Mutating a minibinder against an acyl-CoA thioesterase

The target is an acyl-CoA thioesterase from an Anaerolineales bacterium, possibly a single domain of the full protein. Enzymes of this class hydrolyze acyl-CoA to a free acid and coenzyme A.

Target sequence: MNHTGYPYEYVCEIRFRDIDGMGHLNNAVYFTYMESARIHFIADLLETSELNQLGIILGEISCRYLSPAVFGESVAVGQAVTRFGTKSFDLEYQLVAVDRSGATGRKLAQGKATLVGYDYANQCSAVVPEFLKEKIRQQQPNWPIRE

The site is an exposed edge of a β-strand, together with an adjoining helix. The starting design is a 79-residue minibinder that lays its fourth strand along this edge.

Starting binder sequence: SANAKRTKEPSFELAGEELDLEVIVQGKEIEVTLKNLPGVKLKALAPVMENGIITVTVTVEKDGKTYTKDVTFDDSPYQ

Backbone model:
């Protein structure tokens, strides 16, 4: 369980359909894995809410590709909130391989995301709800968040 | 991205939205950043480097439809 040292961790199993003809994980799925971690984080934090129903959407995403995973491994996605803005907040990710024995392996990727509050009715940014920020602080009390 | 060789295309249109894609190369590592996303849902962002060319396939979803574009960057040392 704590493969990344991040305050939230979600382990994704590699699906056979995500492997390319060289036996490596398709690079495109790292964004899918980060999205999965993000969705499960919000669901765990708020128990039943979905990210899209909060009026919080992705504004910016980056990924630094370090090495490919291979079939037979799992991908542990570490996630932390690192910054609160008025209408946005930032996430950082570290993805590591987990072998079949459950041992932590090499770094696969590093990611960053900026999520924005979004008012669908007016198609514009909106203030990030304070209750969400408070829940996040409670979930990672020892991980610094810049304001 | 400090000591990185940067290859970029500042903006492109996909699904009626103007998106910004930045690629930074540092040794064997590639960092891809996609900005200005609020009008679309990102489905895939996949860099491939071959023969000094970096191609980033961007796949987004909007209103139930999927859109894909390949954005190409030259990673030649003579850029």

Binder I30, V32 and L34 make backbone hydrogen bonds to target Y65, C63 and I61, and binder N36 and L37 continue the pairing from a loop onto target G59. The intervening binder side chains, E29, E31, T33 and K35, lie over target L66, R64, S62 and E60. The binder's fifth strand brings L42, L45, A46 and P47 against target L58, I61 and Y65 and the helical residues N27, A28 and F31.

All structures and outcomes described here come from computation, and none has been measured experimentally. Each trial makes a mutation in the binder and is compared with the current lead, which at first is the starting design.

1. A44→N is predicted to leave the stability of the complex essentially unchanged. The alanine, on the binder's fifth strand, has no persistent contact with the target, and the asparagine only grazes target A28. The position seems to lie at the rim of the interface, where a small polar group fits but finds no partner. The starting design remains the current lead.

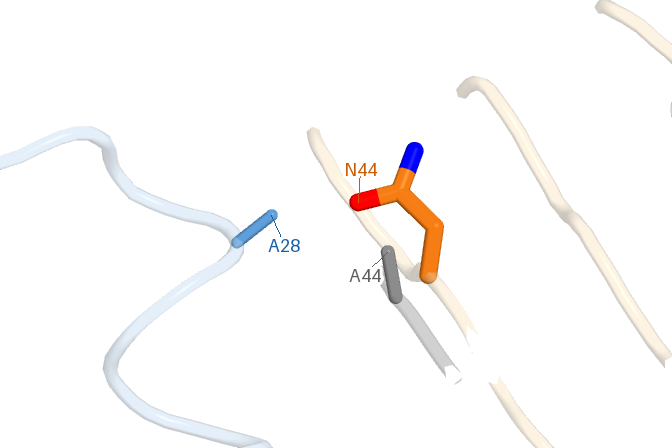
A44→N beside target A28, with the old side chain in gray, the new one in orange and target residues in blue. Each close-up shows one of several predicted models, with close polar atoms joined by dashes; the text counts only contacts that most of the models share.

2. L37→F is predicted to destabilize the complex. In the loop after the fourth strand, the leucine rests against target L58, G59 and E60 and makes a backbone hydrogen bond to G59. Phenylalanine touches the same residues but loses that bond, while binder P38 comes away from target G59 and binder L42 from target L58. The ring is hydrophobic enough, but its shape probably keeps the loop from sitting close to the target backbone. Leucine stays.

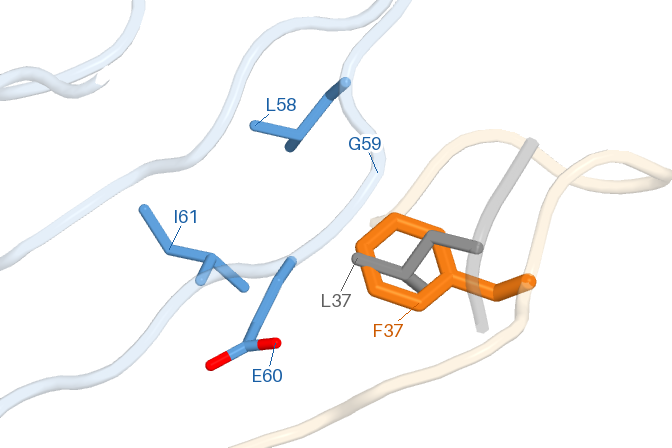
L37→F with target L58, G59, E60 and I61.

3. With L42→N, the prediction is a strongly destabilized complex. The leucine extends from the fifth strand onto target L58 and I61, whereas the variant cannot be placed on the target with confidence, so its contacts are unknown. A short polar amide would cover these aliphatic side chains poorly and find little to hydrogen-bond with, which may account for the loss. The mutation is dropped.

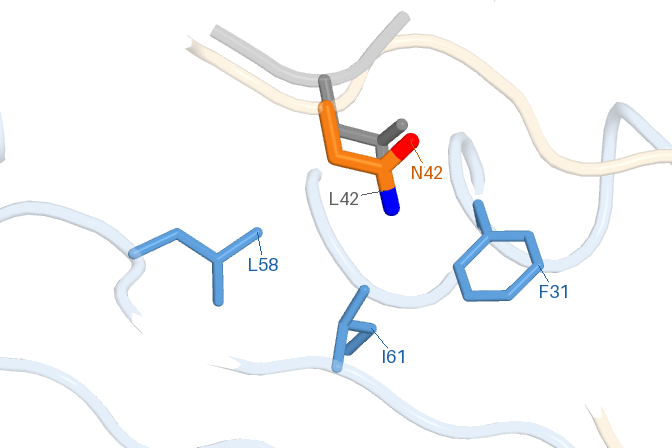
L42→N with target F31, L58 and I61, the variant superimposed on the earlier design's pose.

4. K35→H is predicted to make the complex less stable. The lysine, at the end of the fourth strand, lies against target E60, and the histidine keeps that contact and adds a hydrogen bond to it. The contacts alone therefore do not explain the result. Histidine is shorter, stiffer and mostly uncharged at neutral pH, so it may suit an exposed glutamate less well than a flexible lysine does. The current lead keeps K35.

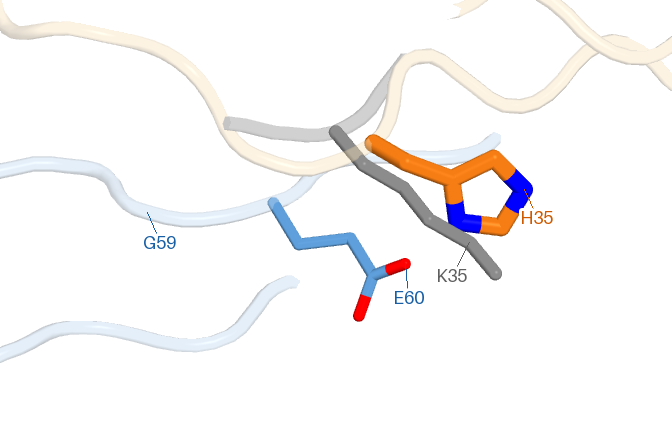
K35→H next to target G59 and E60.

5. P38→L is predicted to stabilize the complex. The proline, in the binder's loop, touches only target G59, whereas leucine reaches target I57 and V116. A branched aliphatic side chain suits these nonpolar residues, and covering them apparently outweighs the loss of contact between binder L45 and target F31. This variant becomes the current lead, and L38 is carried forward.

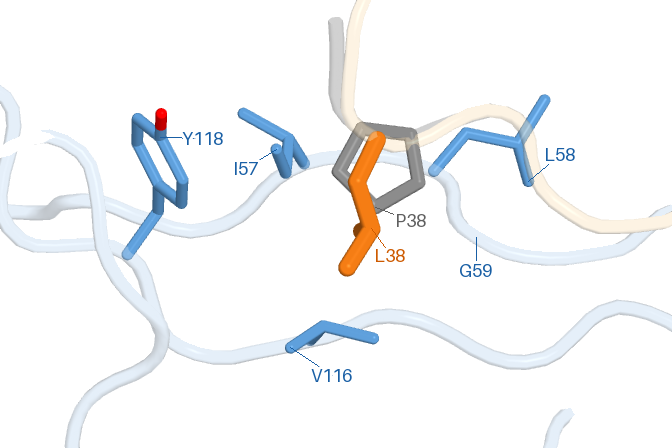
P38→L with target I57, L58, G59, V116 and Y118.

6. T72→S has no appreciable predicted effect on the complex. The position is on the binder's seventh strand, and neither residue makes lasting contact with the target. Serine keeps the hydroxyl and gives up a methyl group that the interface does not appear to use. The current lead is unchanged.

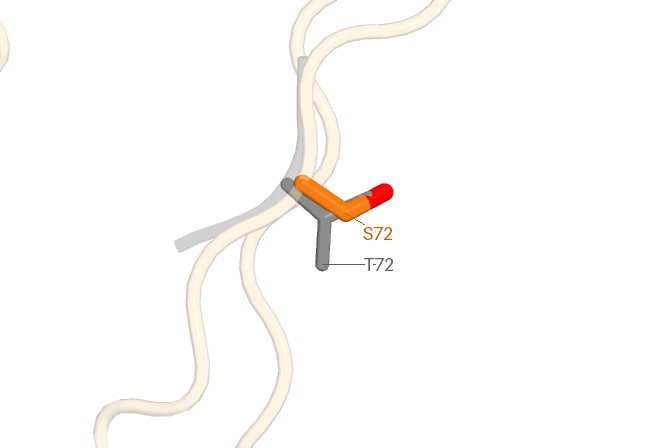
T72→S, with no target residue near enough to be drawn.

7. The mutation E31→D is predicted to destabilize the complex. In the current lead, this fourth-strand glutamate lies against target R64 and hydrogen-bonds to target S62. Aspartate still touches R64 but loses the bond to S62. The charge is the same, so the likely problem is reach, since the carboxylate sits one methylene closer to the backbone. Aspartate is also less favorable in β-strands. Glutamate is retained.

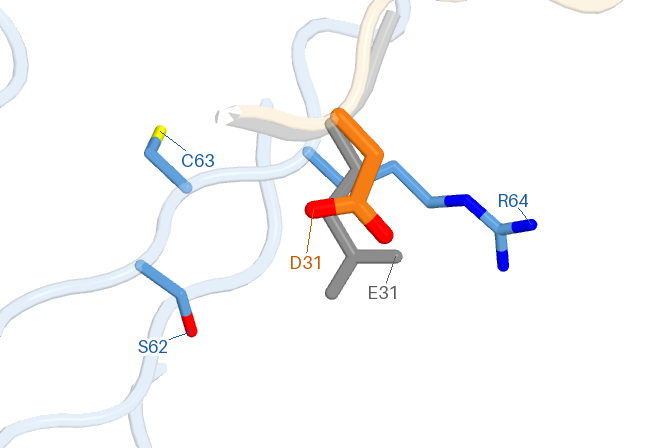
E31→D opposite target S62, C63 and R64.

8. For L37→S, the predicted effect is destabilizing. Serine keeps none of the leucine's contacts with target L58, G59 and E60, including the backbone hydrogen bond to G59. The surroundings adjust: binder N36 gains a hydrogen bond to the backbone of target L58 and binder L38 reaches target Y118, while binder L42 leaves target I61. The gains evidently do not compensate. Taken with the phenylalanine result, this suggests that the loop needs a side chain of leucine's size and shape to stay seated, and L37 is kept.

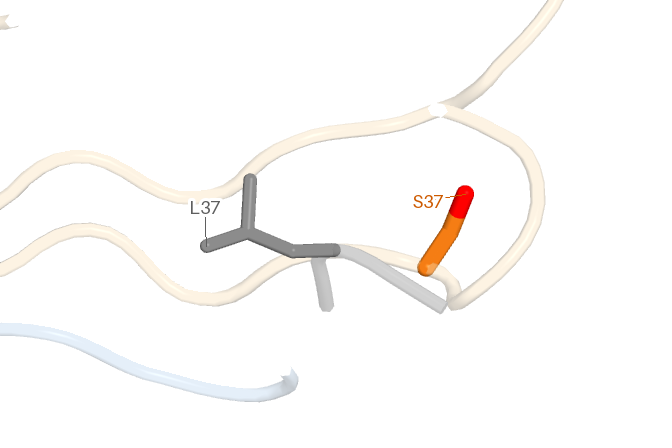
L37→S, with the old binder superimposed on the new pose and no target residue close enough to show.

9. E29→Q is predicted neither to stabilize nor to destabilize the complex appreciably. At the start of the fourth strand, the glutamate forms a salt bridge with target R64 and rests on target L66. Glutamine keeps only the L66 contact. Elsewhere, binder L45 regains target F31, and binder L42 loses target F31 and I61. The salt bridge seems dispensable, as solvent-exposed ion pairs often are, although the shifts in packing could mask a small cost. The current lead stays as it is.

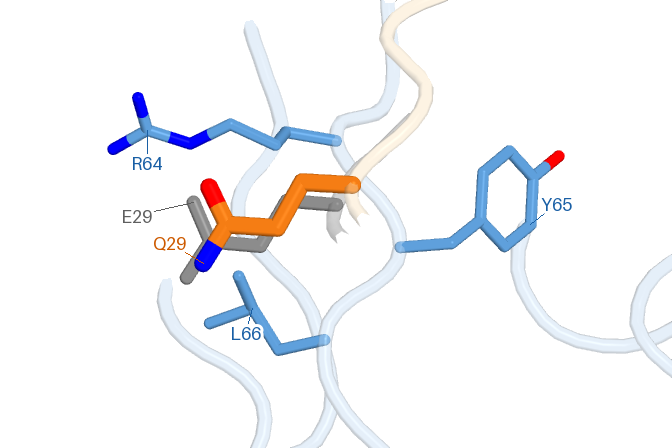
E29→Q alongside target R64, Y65 and L66.

10. P47→V leaves the predicted stability about where it was. Both residues, on the fifth strand, lie against target Y65 and make a backbone hydrogen bond to target N27. Valine offers a nonpolar surface of similar size, and the hydrogen bond comes from the main chain, so the proline ring itself appears unnecessary. With nothing gained, P47 remains.

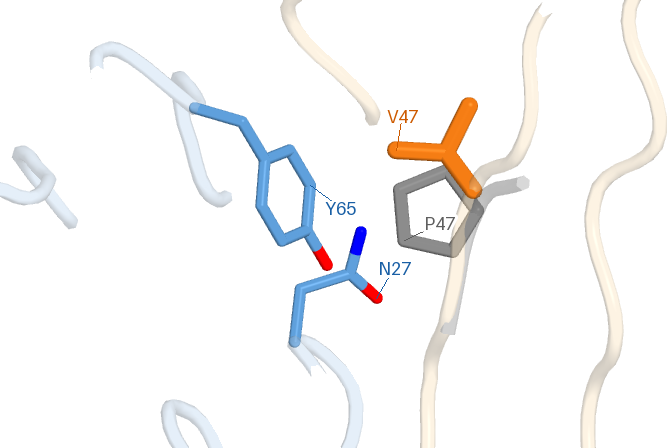
P47→V with target N27 and Y65.

11. K8→Y is predicted to stabilize the complex greatly. The position is on the binder's first strand, and neither lysine nor tyrosine makes steady contact with the target. The differences appear elsewhere: binder I30 now rests on target Y65, binder L45 on target F31 and binder P47 on target N27. At the same time, binder L42 loses target F31 and I61, and L45 loses a backbone hydrogen bond to target Y65. This mixed exchange does not readily explain so large an effect. Tyrosine favors β-structure and may steady the binder's own fold, but that is conjecture. The variant, carrying Y8 and L38, becomes the current lead.

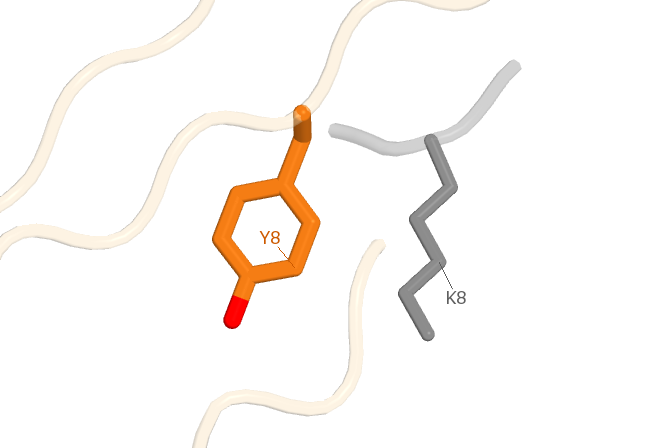
K8→Y, with the old binder overlaid on the new pose and no target residue within drawing range.

12. A46→M yields a complex that is predicted to be less stable. The alanine, on the fifth strand, sits against target A28 in the helix. Methionine also touches A28, but the neighboring binder P47 loses its backbone hydrogen bond to target N27. The strand and helix probably approach too closely here for a long side chain, which would push them apart. Alanine is kept.

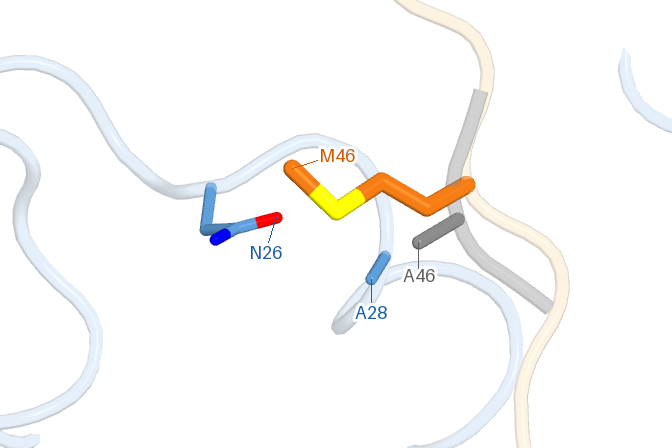
A46→M near target N26 and A28.

13. L38→G is predicted to destabilize the complex. The leucine covers target I57 and V116, whereas glycine only brushes target I57 and L58. Glycine, like leucine, is free of proline's ring constraint, so this result suggests that the earlier gain owed much to the leucine side chain and its hydrophobic contacts. Extra flexibility in the loop may add to the cost. L38 stays in the current lead.

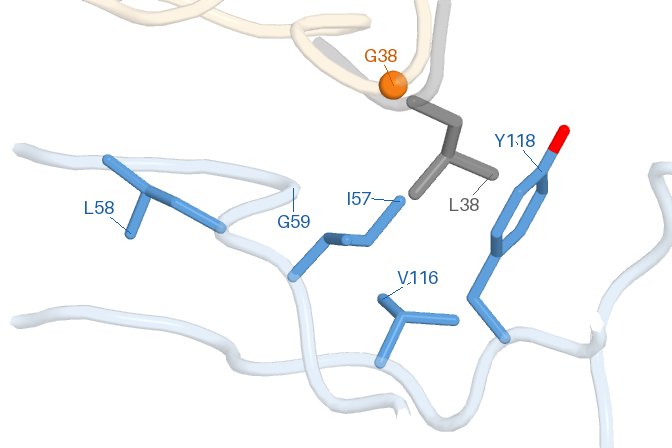
L38→G with target I57, L58, G59, V116 and Y118.

14. Strong destabilization of the complex is predicted for L37→W. In the current lead, the leucine lies on target L58 and G59 and keeps its backbone hydrogen bond to G59. The tryptophan variant has no reliably modelled binding position, so there are no new contacts to compare. The indole is plausibly too bulky for a place where the two backbones meet. Serine, phenylalanine and tryptophan all fare worse than leucine, which points to a need for close fit. L37 is retained.

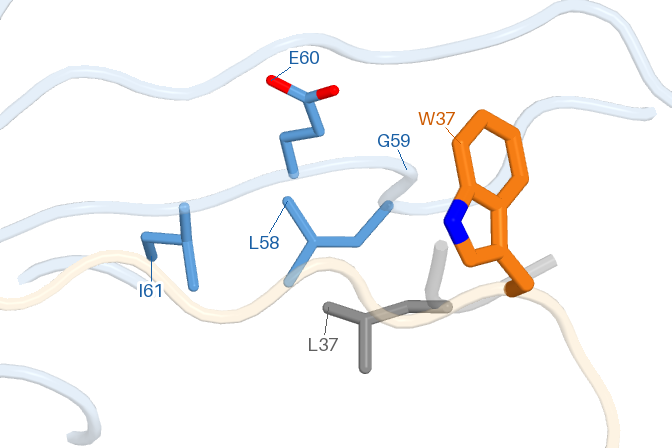
L37→W with target L58, G59, E60 and I61.

15. E31→Q is predicted to lower the stability of the complex. In this lead, the glutamate's only steady contact is with target R64, and glutamine keeps it, so the contacts do not account for the difference. The negative charge may help beside the arginine even without a defined salt bridge. Aspartate keeps the charge and glutamine keeps the length, yet both fall short, suggesting that the position needs the two together. E31 stays.

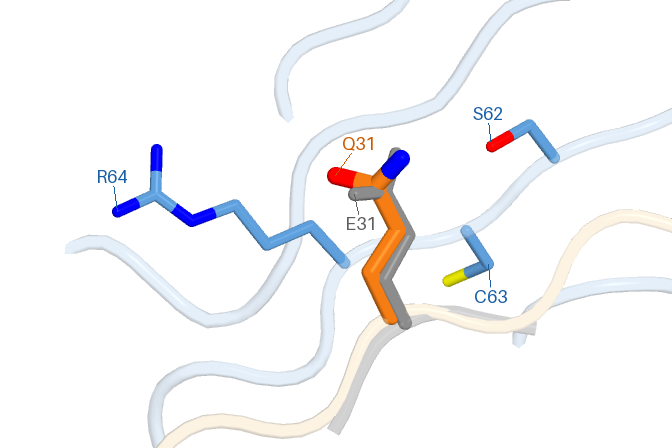
E31→Q opposite target S62, C63 and R64.

16. With L42→Y, the complex is predicted to be about as stable as before. Leucine here touches target L58, and tyrosine reaches both L58 and I61. Binder T33 gains a hydrogen bond to target S62, while binder A46 loses contact with target A28. In contrast to asparagine, the aromatic ring offers a broad nonpolar face, so the position seems to need hydrophobic surface without being strict about shape. The current lead keeps leucine.

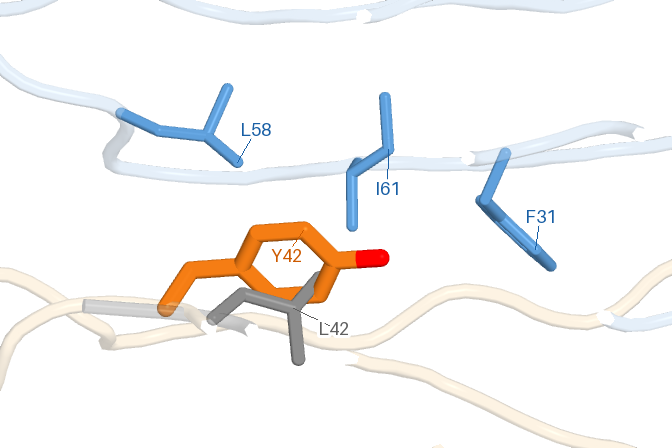
L42→Y with target F31, L58 and I61.

17. K35→R is predicted to destabilize the complex. Arginine preserves the lysine's contact with target E60 and adds a salt bridge, so the contacts again offer no explanation. Histidine and arginine each gain a polar interaction with E60, and each fares worse. Their bulkier, planar groups may fit the end of the strand less well than lysine's slender chain. The mutation is not kept.

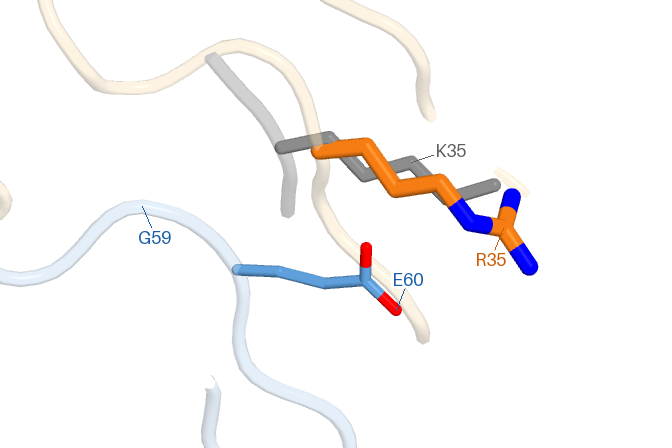
K35→R next to target G59 and E60.

The best design overall is the one from trial 11, which carries K8→Y + P38→L. It is predicted to form a much more stable complex than the starting design, and its interface is modelled with confidence.

Final binder sequence: SANAKRTYEPSFELAGEELDLEVIVQGKEIEVTLKNLLGVKLKALAPVMENGIITVTVTVEKDGKTYTKDVTFDDSPYQ

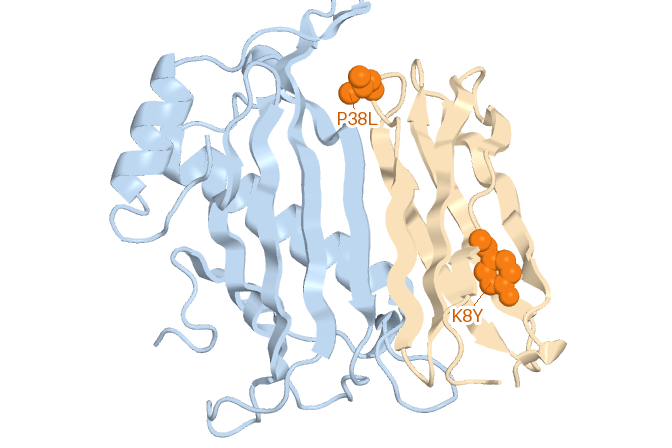
The whole final complex, with the target in pale blue, the binder in pale orange and the side chains that differ from the start as orange spheres.

For this target, the predictions favor a binder that pairs with the exposed strand from target G59 to Y65, using the backbone of binder residues 30, 32, 34, 36 and 37. Hydrophobic side chains support that pairing. Leucine is preferred at binder position 37, against target L58 and G59, and at 38, where it reaches target I57 and V116. Position 42 takes leucine or tyrosine over target L58. Toward the target's helix, alanine suits position 46, and either proline or valine at 47 preserves the backbone hydrogen bond to target N27.

Among the polar positions, the predictions favor glutamate at binder 31, beside target R64, and lysine at 35, beside target E60, while 29 accepts glutamate or glutamine. Tyrosine at binder position 8 is strongly favored although it lies outside the interface. The changes to avoid are an aromatic or small polar residue at 37, glycine at 38, a short polar residue at 42, a long side chain at 46, and a shorter or uncharged one at 31. At 35, histidine and arginine are disfavored despite the extra bond each makes to the target.